# Shaping a minibinder interface on glyoxylate carboligase

Glyoxylate carboligase is a bacterial enzyme that condenses glyoxylate with the help of thiamine diphosphate. The target sequence, which may represent just one domain, is: MARMRAIEAAVEILKKEGISVAFGVPGAAINPLYAAMKKSGGIDHILARHVEGASHMAEGYTRSQNGNIGVCIGTSGPAGTDMITGLYSASADSIPILCITGQAPVGKLHKEDFQAVDIEAIATPVTKMARTILEAGQLPGIFQKAFWEMRSGRPGPVLLDLPFDVQMTEIEFDIDLYQPLIPCNLRQHGPRPYAH

The site is built mostly from helices and loops, and it mixes nonpolar patches with exposed backbone and charged side chains. The binder is a helical protein of 78 residues that starts as: MNDLFKKYFKSEEEAMEFYADSYKFFIERVEYAKKHPSPLDMKYARDQFSELKEYAKFFGVPLEDVIEAYEKEEAEEQ

Predicted structure:
């Protein structure tokens, strides 16, 4: 087991789940993800004009080739609410996309200091899964479940909301022990990829 | 910069790089908005700057120090 920031583990998981490109809009709340992607390499970031546009780019990426899952990145909750239309569109057409948002530190989620938006509650009706990750140690399992949700049954979108302090907290993690619940195959992606 | 940064960053230098990068993203947004003027693009630039100020305030980092760190990094990249 190596110690790393939880967001660094998230980047390793994204790569092992087959992610090589992400679309997004940086900002302070999600900058730890950007720093981790830069440090690790292997994921090309494509800058979007705004978060809604990034969600549509992610959907288009998923549609362009079997096995693709588009990733949309946005910063804190007010900017992230622009994703909702894109999540609805993806959900209606059974298109898996992963939306990742930055969020206020956990201790500030219900405080007026950061004007935190409850993006989990807002996204729940338009996703297969929406989750604010409240403890860093839970992050690898929640990411694993997210990829299962996007690929299993009727495919569909997922939103993961990452508090700044959760991103920066060190956890024990070994990517060699991480196993995708549904194996990635970049040459194949149908309505039920890898059934069973 | 206050002592809260020590909870999240390995050093003052790492924290300042975080803020310099955030300021860089804001500048890139402003430059895009100048090239393609629209109220929407200006709104997104303002939103990114507001977020940066909120985090700088949370850690007690004067904004002029963030700008100085950004300018130093840009000079080193040439």
């Amino acid at each position: 087991m190596a110690r790393m920031r939880a967001i660094e583990a998230a980047v390793e998981i994204l790569k092992k789940e087959g992610i090589s490109v992400a679309f997004g809009v940086p900002g302070a709340a999600i900058n730890p993800l950007y720093a981790a992607m830069k440090k690790s390499g292997g994921i090309d970031h494509i800058l979007a004009r705004h978060v809604e546009g990034a969600s549509h780019m992610a959907e288009g990426y998923t549609r362009s080739q079997n096995g693709n899952i588009g990733v949309c990145i946005g910063t804190s909750g007010p900017a992230g609410t622009d994703m909702i239309t894109g999540l609805y569109s993806a959900s209606a057409d059974s298109i898996p996309i992963l939306c990742i948002t930055g969020q206020a530190p956990v201790g500030k989620l219900h405080k007026e200091d950061f004007q935190a938006v409850d993006i989990e509650a807002i996204a729940t009706p338009v996703t297969k899964m929406a989750r604010t990750i409240l403890e860093a140690g839970q992050l690898p399992g929640i990411f694993q479940k997210a990829f299962w949700e996007m690929r299993s049954g009727r495919p569909g979108p997922v939103l993961l909301d990452l508090p700044f302090d959760v991103q920066m907290t060190e956890i024990e993690f070994d990517i060699d022990l991480y196993q995708p619940l549904i194996p990635c195959n970049l040459r194949q992606h149908g309505p039920r990829p890898y059934a069973h | 910069m206050n002592d809260l940064f020590k909870k999240y960053f390995k050093s003052e230098e790492e924290a300042m790089e975080f803020y310099a990068d955030s300021y860089k993203f804001f500048i890139e947004r402003v430059e895009y908005a100048k090239k393609h003027p629209s109220p929407l693009d200006m709104k997104y630039a303002r939103d990114q700057f507001s977020e940066l100020k909120e985090y700088a305030k949370f850690f007690g980092v004067p904004l002029e120090d963030v700008i100085e760190a950004y300018e130093k990094e840009e000079a080193e990249e040439q």

Binder helix 1 and the loop after it lie against target Arg5, Asp165 and Met168. Helix 2 runs past target Pro26 and Asn31, while helix 3 stretches from target Arg49 and His50, over Ala28 and Ala29, to Phe114 and Phe164.

All structures and binding outcomes here are computed predictions, not laboratory measurements. Each trial makes one or more replacements in the working design, the best binder so far, and only a higher-ranking variant takes its place.

## Helix 3 and its neighbours

Trial 1 makes L40R, which ranks higher and is kept. Binder Leu40 only grazes target His50, whereas arginine rests against it and forms a salt bridge with target Glu52. That charge pairing may help here, though a helpful contact need not be essential.

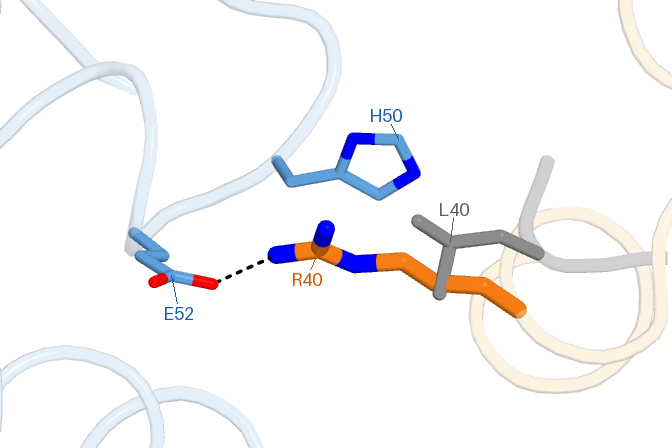
L40R beside target His50 and Glu52, with the old side chain in gray, the new one in orange and target residues in blue. Here and below, any dashes link polar atoms that lie close in one sampled model; the text follows the consensus of the predictions, so the two can differ.

In trial 2, Y55M leaves predicted binding about the same and is not kept. Binder Tyr55 lies against target Ala28, Ala29, Phe114 and Phe164, while methionine reaches Ala28, Pro105 and Phe164. A long, flexible nonpolar chain seems an adequate substitute for the ring.

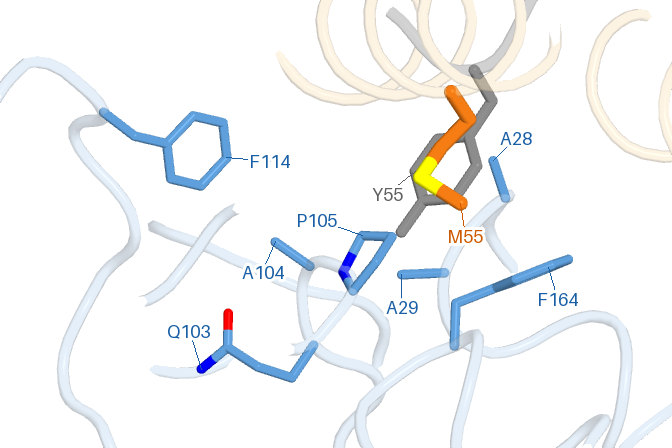
Y55M among target Ala28, Ala29, Pro105, Phe114 and Phe164.

Trial 3 combines F25L, E51G and Y55L, and the modelled interface deteriorates. Binder Leu25 still meets target Pro26, but glycine gives up the glutamate's hydrogen bonds to target Ala28, Thr75 and Ser76, and binder Leu55 loses target Ala29 and Phe114. The cost cannot be assigned to any one replacement.

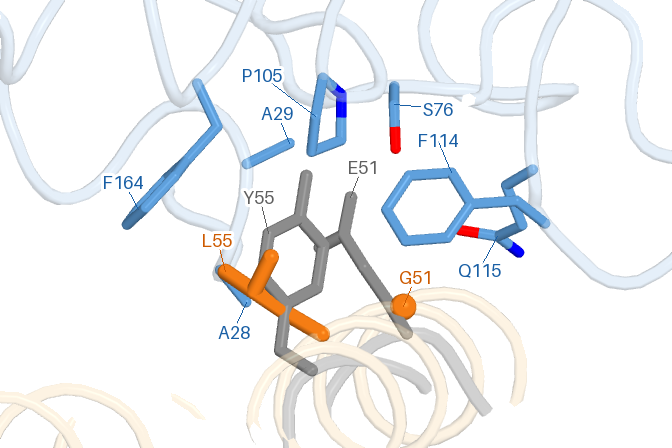
Y55L and E51G near target Ala28, Ala29, Ser76, Phe114 and Phe164.

With F9I and Y55S, trial 4 ranks lower. The original rings cover target Met168 and the patch around target Phe164, respectively. The variant cannot be placed reliably on the target, so its contacts offer no explanation.

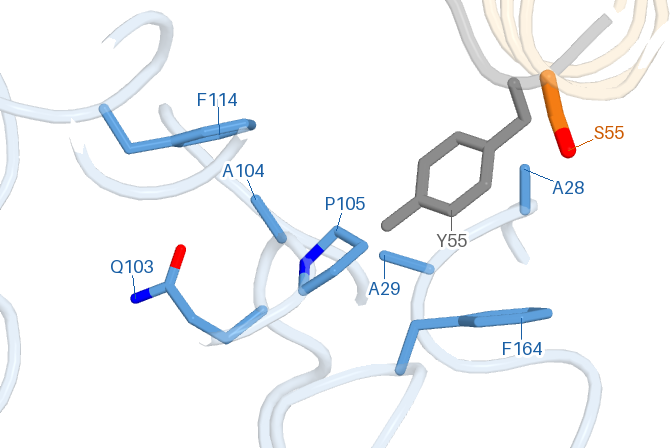
Y55S with target Ala28, Ala29, Phe114 and Phe164.

Trial 5, E51V, ranks level with the working design, so glutamate stays. Valine loses the hydrogen bonds of binder Glu51 and merely brushes target Ala28, Phe114 and Gln115. Perhaps those bonds only just repay the cost of stripping water from a carboxylate.

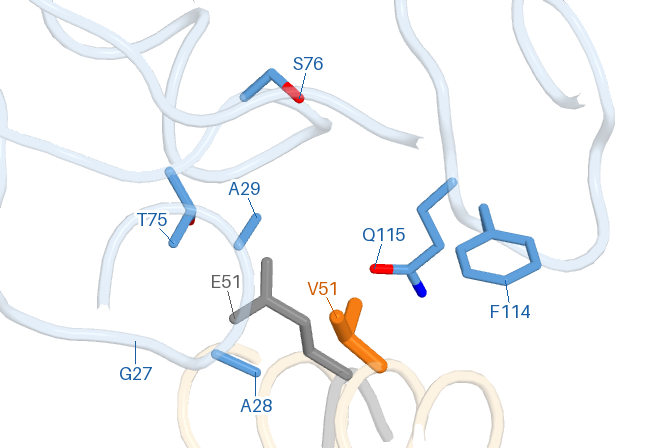
E51V near target Ala28, Thr75, Ser76, Phe114 and Gln115.

## Along helices 2 and 3

Trial 6 pairs E12K with D21T; predicted binding is stronger, and both are carried forward. Binder position 12 has no lasting target contact with either side chain, and position 21 stays at the fringe of target Asn31. Elsewhere, binder Tyr8, Phe18 and Phe25 gain contact with target Phe164, Ala28 and Gly27, respectively, suggesting an indirect effect on how the binder sits.

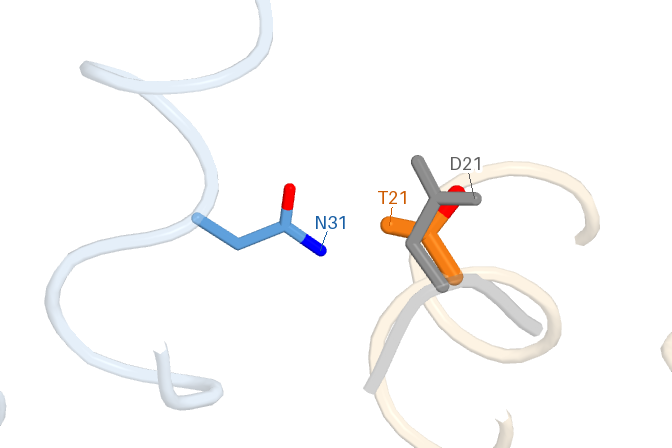
D21T beside target Asn31.

Y44E, in trial 7, is expected to give a weaker binder. Binder Tyr44 nestles against target Val25, His50 and Asp82, hydrogen bonding to Asp82 and the Val51 backbone. Glutamate bonds to target His50 but brings a negative charge near Asp82, so repulsion and the missing ring probably both matter.

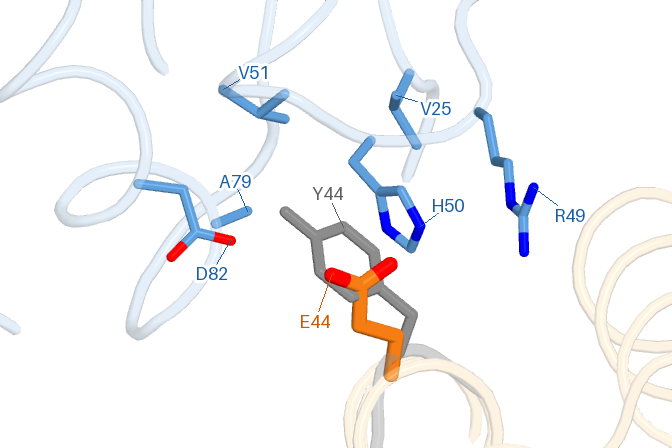
Y44E among target Val25, His50, Val51 and Asp82.

Trial 8 introduces K10L and F58G and ranks far lower. Binder position 10 makes only marginal contact before and after. Binder Phe58, however, covers target Pro105, Lys108 and Phe114, which glycine cannot do. Losing that ring is the likelier cause, especially as glycine also destabilizes helices, but the trial does not isolate it.

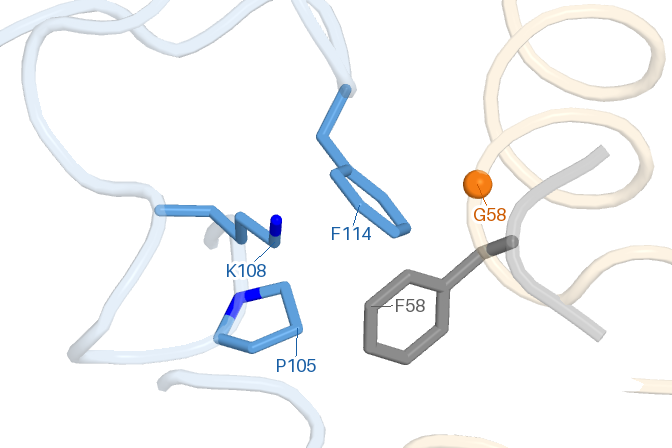
F58G opposite target Pro105, Lys108 and Phe114.

Predicted binding is weaker with S22N in trial 9. Both side chains contact target Ala28, but only serine hydrogen bonds to target Asn31. The longer amide may not suit the spacing, even though it is also polar.

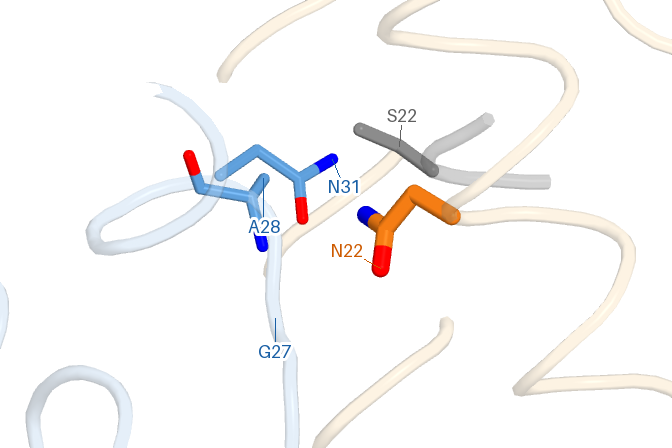
S22N beside target Gly27, Ala28 and Asn31.

## Around target Phe164 and Met168

In trial 10, Y8F, F9L and Q48I make the modelled interface deteriorate sharply. Binder positions 8 and 9 keep target Met168 but both lose Phe164, and isoleucine cannot reproduce the hydrogen bond from binder Gln48 to the backbone of target Pro26. Any of these losses could contribute.

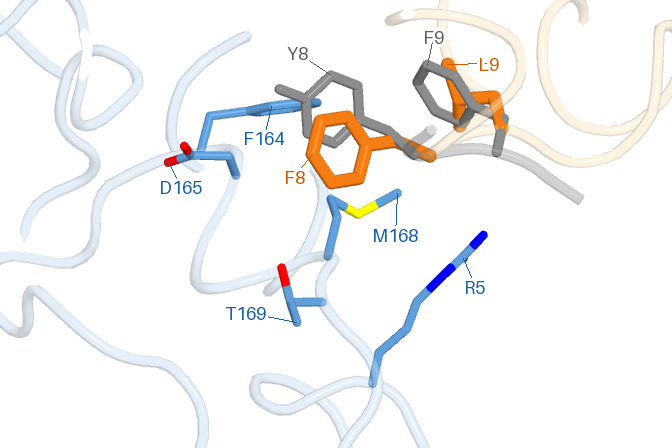
Y8F and F9L near target Arg5, Phe164, Asp165 and Met168.

Trial 11 makes F9L alone, and it too ranks far lower. Binder Phe9 sits against target Phe164 and Met168, whereas leucine only skims Arg5 and Met168, and binder Tyr8 also slips off target Phe164. Nonpolar character apparently is not enough without the ring's size and shape.

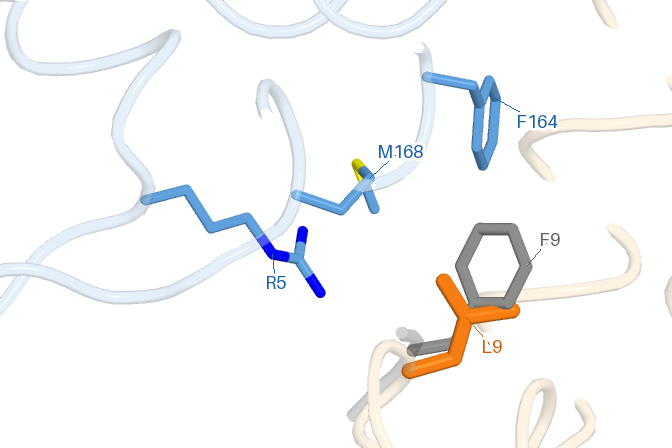
F9L beside target Arg5, Phe164 and Met168.

Trial 12, Y8S, yields what is expected to be a much weaker binder. The backbone hydrogen bond with target Arg5 and the contact with Met168 survive, but serine does not reach target Phe164 or Asp165. The value of this position therefore seems to lie largely in its bulky side chain.

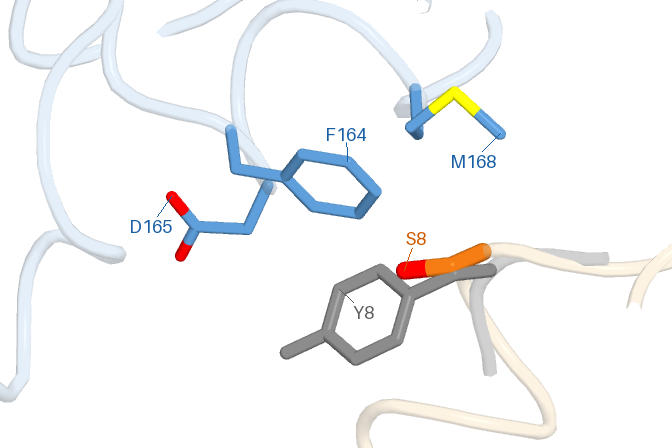
Y8S beside target Phe164, Asp165 and Met168.

With Y55F in trial 13, the modelled interface improves, and the replacement joins the working design. Both rings contact target Ala28, Ala29, Phe114 and Phe164, so these contacts do not explain the gain. One possibility is that this nonpolar patch accommodates a ring more easily without a hydroxyl.

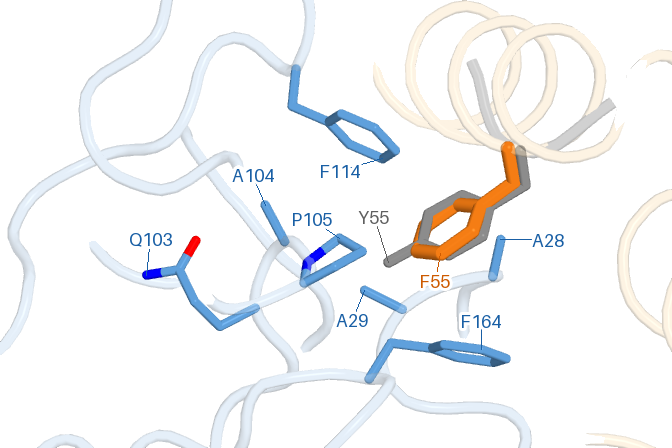
Y55F among target Ala28, Ala29, Phe114 and Phe164.

Trial 14, F5Y, leaves the ranking essentially unchanged and is set aside. Neither ring at binder position 5 consistently meets the target, which may be why the added hydroxyl matters little.

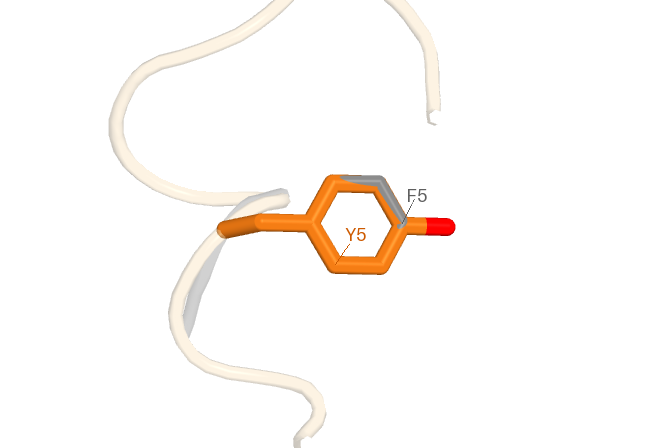
F5Y, with no target residue near enough to be drawn.

## The binder loop and flanking helices

Trial 15 combines K10L, E14M and E54H, and predicted binding is much weaker. Salt bridges vanish between binder Lys10 and target Glu170, and between binder Glu14 and target Arg5. Binder His54 retains target Asp113 and Phe114 and adds a hydrogen bond to the Asp113 backbone. The lost charge pairs are plausible causes, although the histidine cannot be excluded.

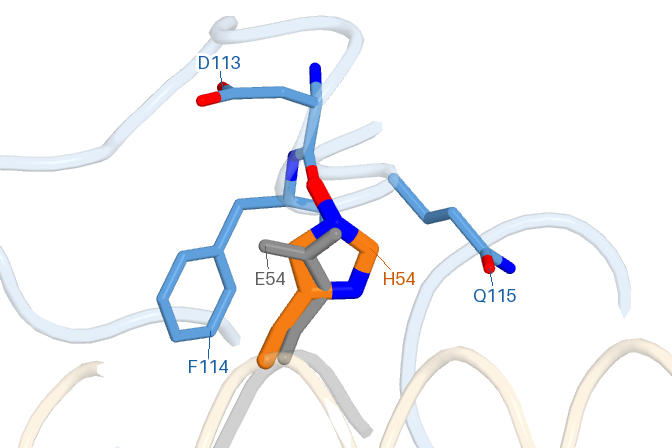
E54H beside target Asp113, Phe114 and Gln115.

F9Y and F25L together rank far lower in trial 16. Binder Tyr9 preserves contact with target Phe164 and Met168, but binder Tyr8 and Phe18 lose their hold on that phenylalanine. Binder Phe25 spans target Pro26, Gly27, Asn31 and Tyr34, of which leucine retains only Pro26. Either the new hydroxyl or the smaller side chain could be responsible.

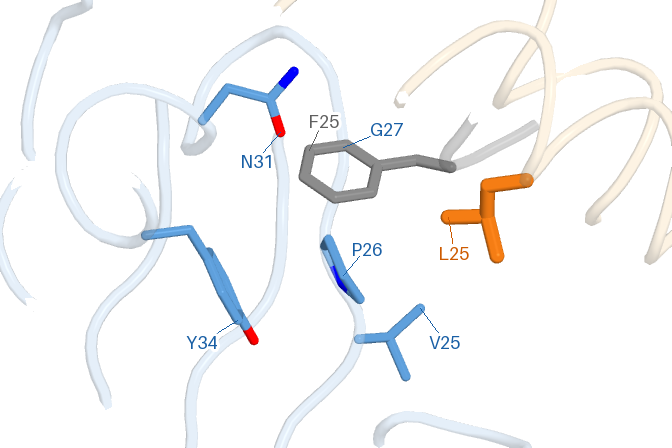
F25L near target Pro26, Gly27, Asn31 and Tyr34.

Trial 17 makes K10Y, F25D and F58Y; the result is expected to be a stronger binder, and all are kept. Binder Tyr10 trades the salt bridge with target Glu170 for a hydrogen bond and leans against target Arg5. Binder Asp25 covers less surface than the ring but keeps target Pro26 and hydrogen bonds to Asn31, while binder Tyr58 retains the phenylalanine's partners. The new polar contacts may offset what is lost, though the credit belongs to the set.

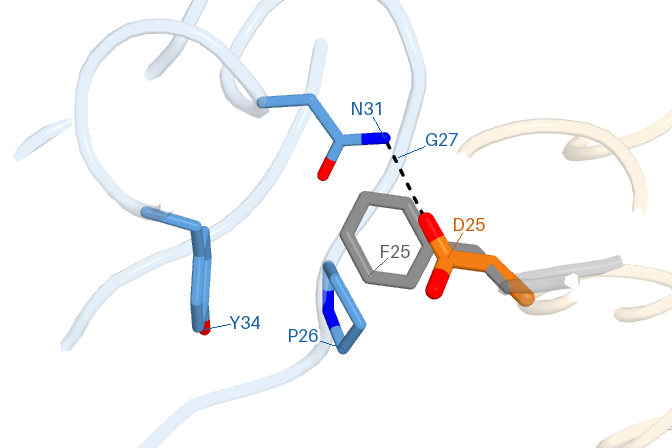
F25D near target Pro26, Gly27, Asn31 and Tyr34.

In trial 18, R40E, D41S and K72E leave predicted binding about the same and are not adopted. Binder positions 40 and 41 lose their salt bridges to target Glu52 and Arg49, respectively, and position 72 in helix 4 makes no persistent contact either way. The contacts do not explain this tolerance, which cautions against crediting the gain in trial 1 to the salt bridge alone.

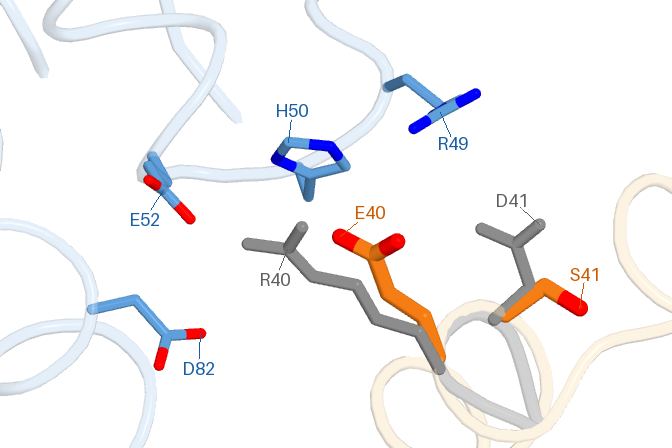
R40E and D41S near target Arg49, His50, Glu52 and Asp82.

## The interface as a whole

The best design comes from trial 17 and ranks far higher than the start, with a confidently predicted interface. It carries K10Y, E12K, D21T, F25D, L40R, Y55F and F58Y: MNDLFKKYFYSKEEAMEFYATSYKDFIERVEYAKKHPSPRDMKYARDQFSELKEFAKYFGVPLEDVIEAYEKEEAEEQ

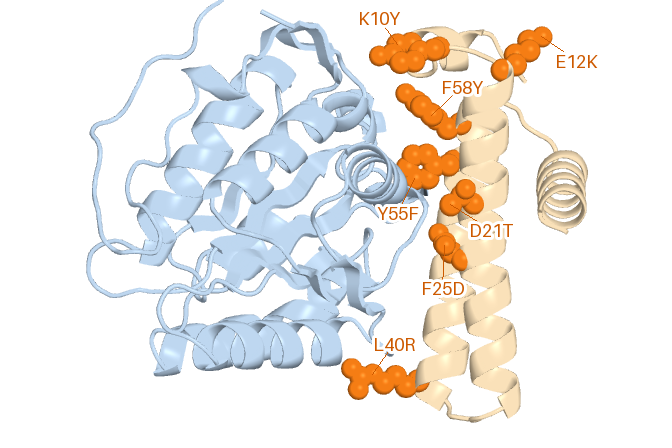
The final complex, with the target in pale blue, the binder in pale orange and side chains that differ from the start as orange spheres.

The predictions favor aromatic rings over the target's nonpolar patches: binder Tyr8 and Phe9 near target Met168 and Phe164, binder Phe55 against target Ala28, Ala29 and Phe114, and probably a ring at binder position 58 beside target Pro105. Near target Asp82, they prefer tyrosine to glutamate at binder position 44.

Among polar binder residues, they favor a small Ser22 beside target Asn31, and Arg40 over leucine. Binder Tyr10 and Glu14 near target Arg5, and binder Asp25 and Gln48 near target Pro26, have support only from combined replacements. Binder Glu51 and the charges at positions 40 and 41 appear more negotiable than their contacts suggest.

The changes to avoid, on these predictions, are shrinking the binder's rings at positions 8 and 9, enlarging its Ser22 to asparagine, placing a negative charge beside target Asp82, and probably removing the side chain at binder position 58.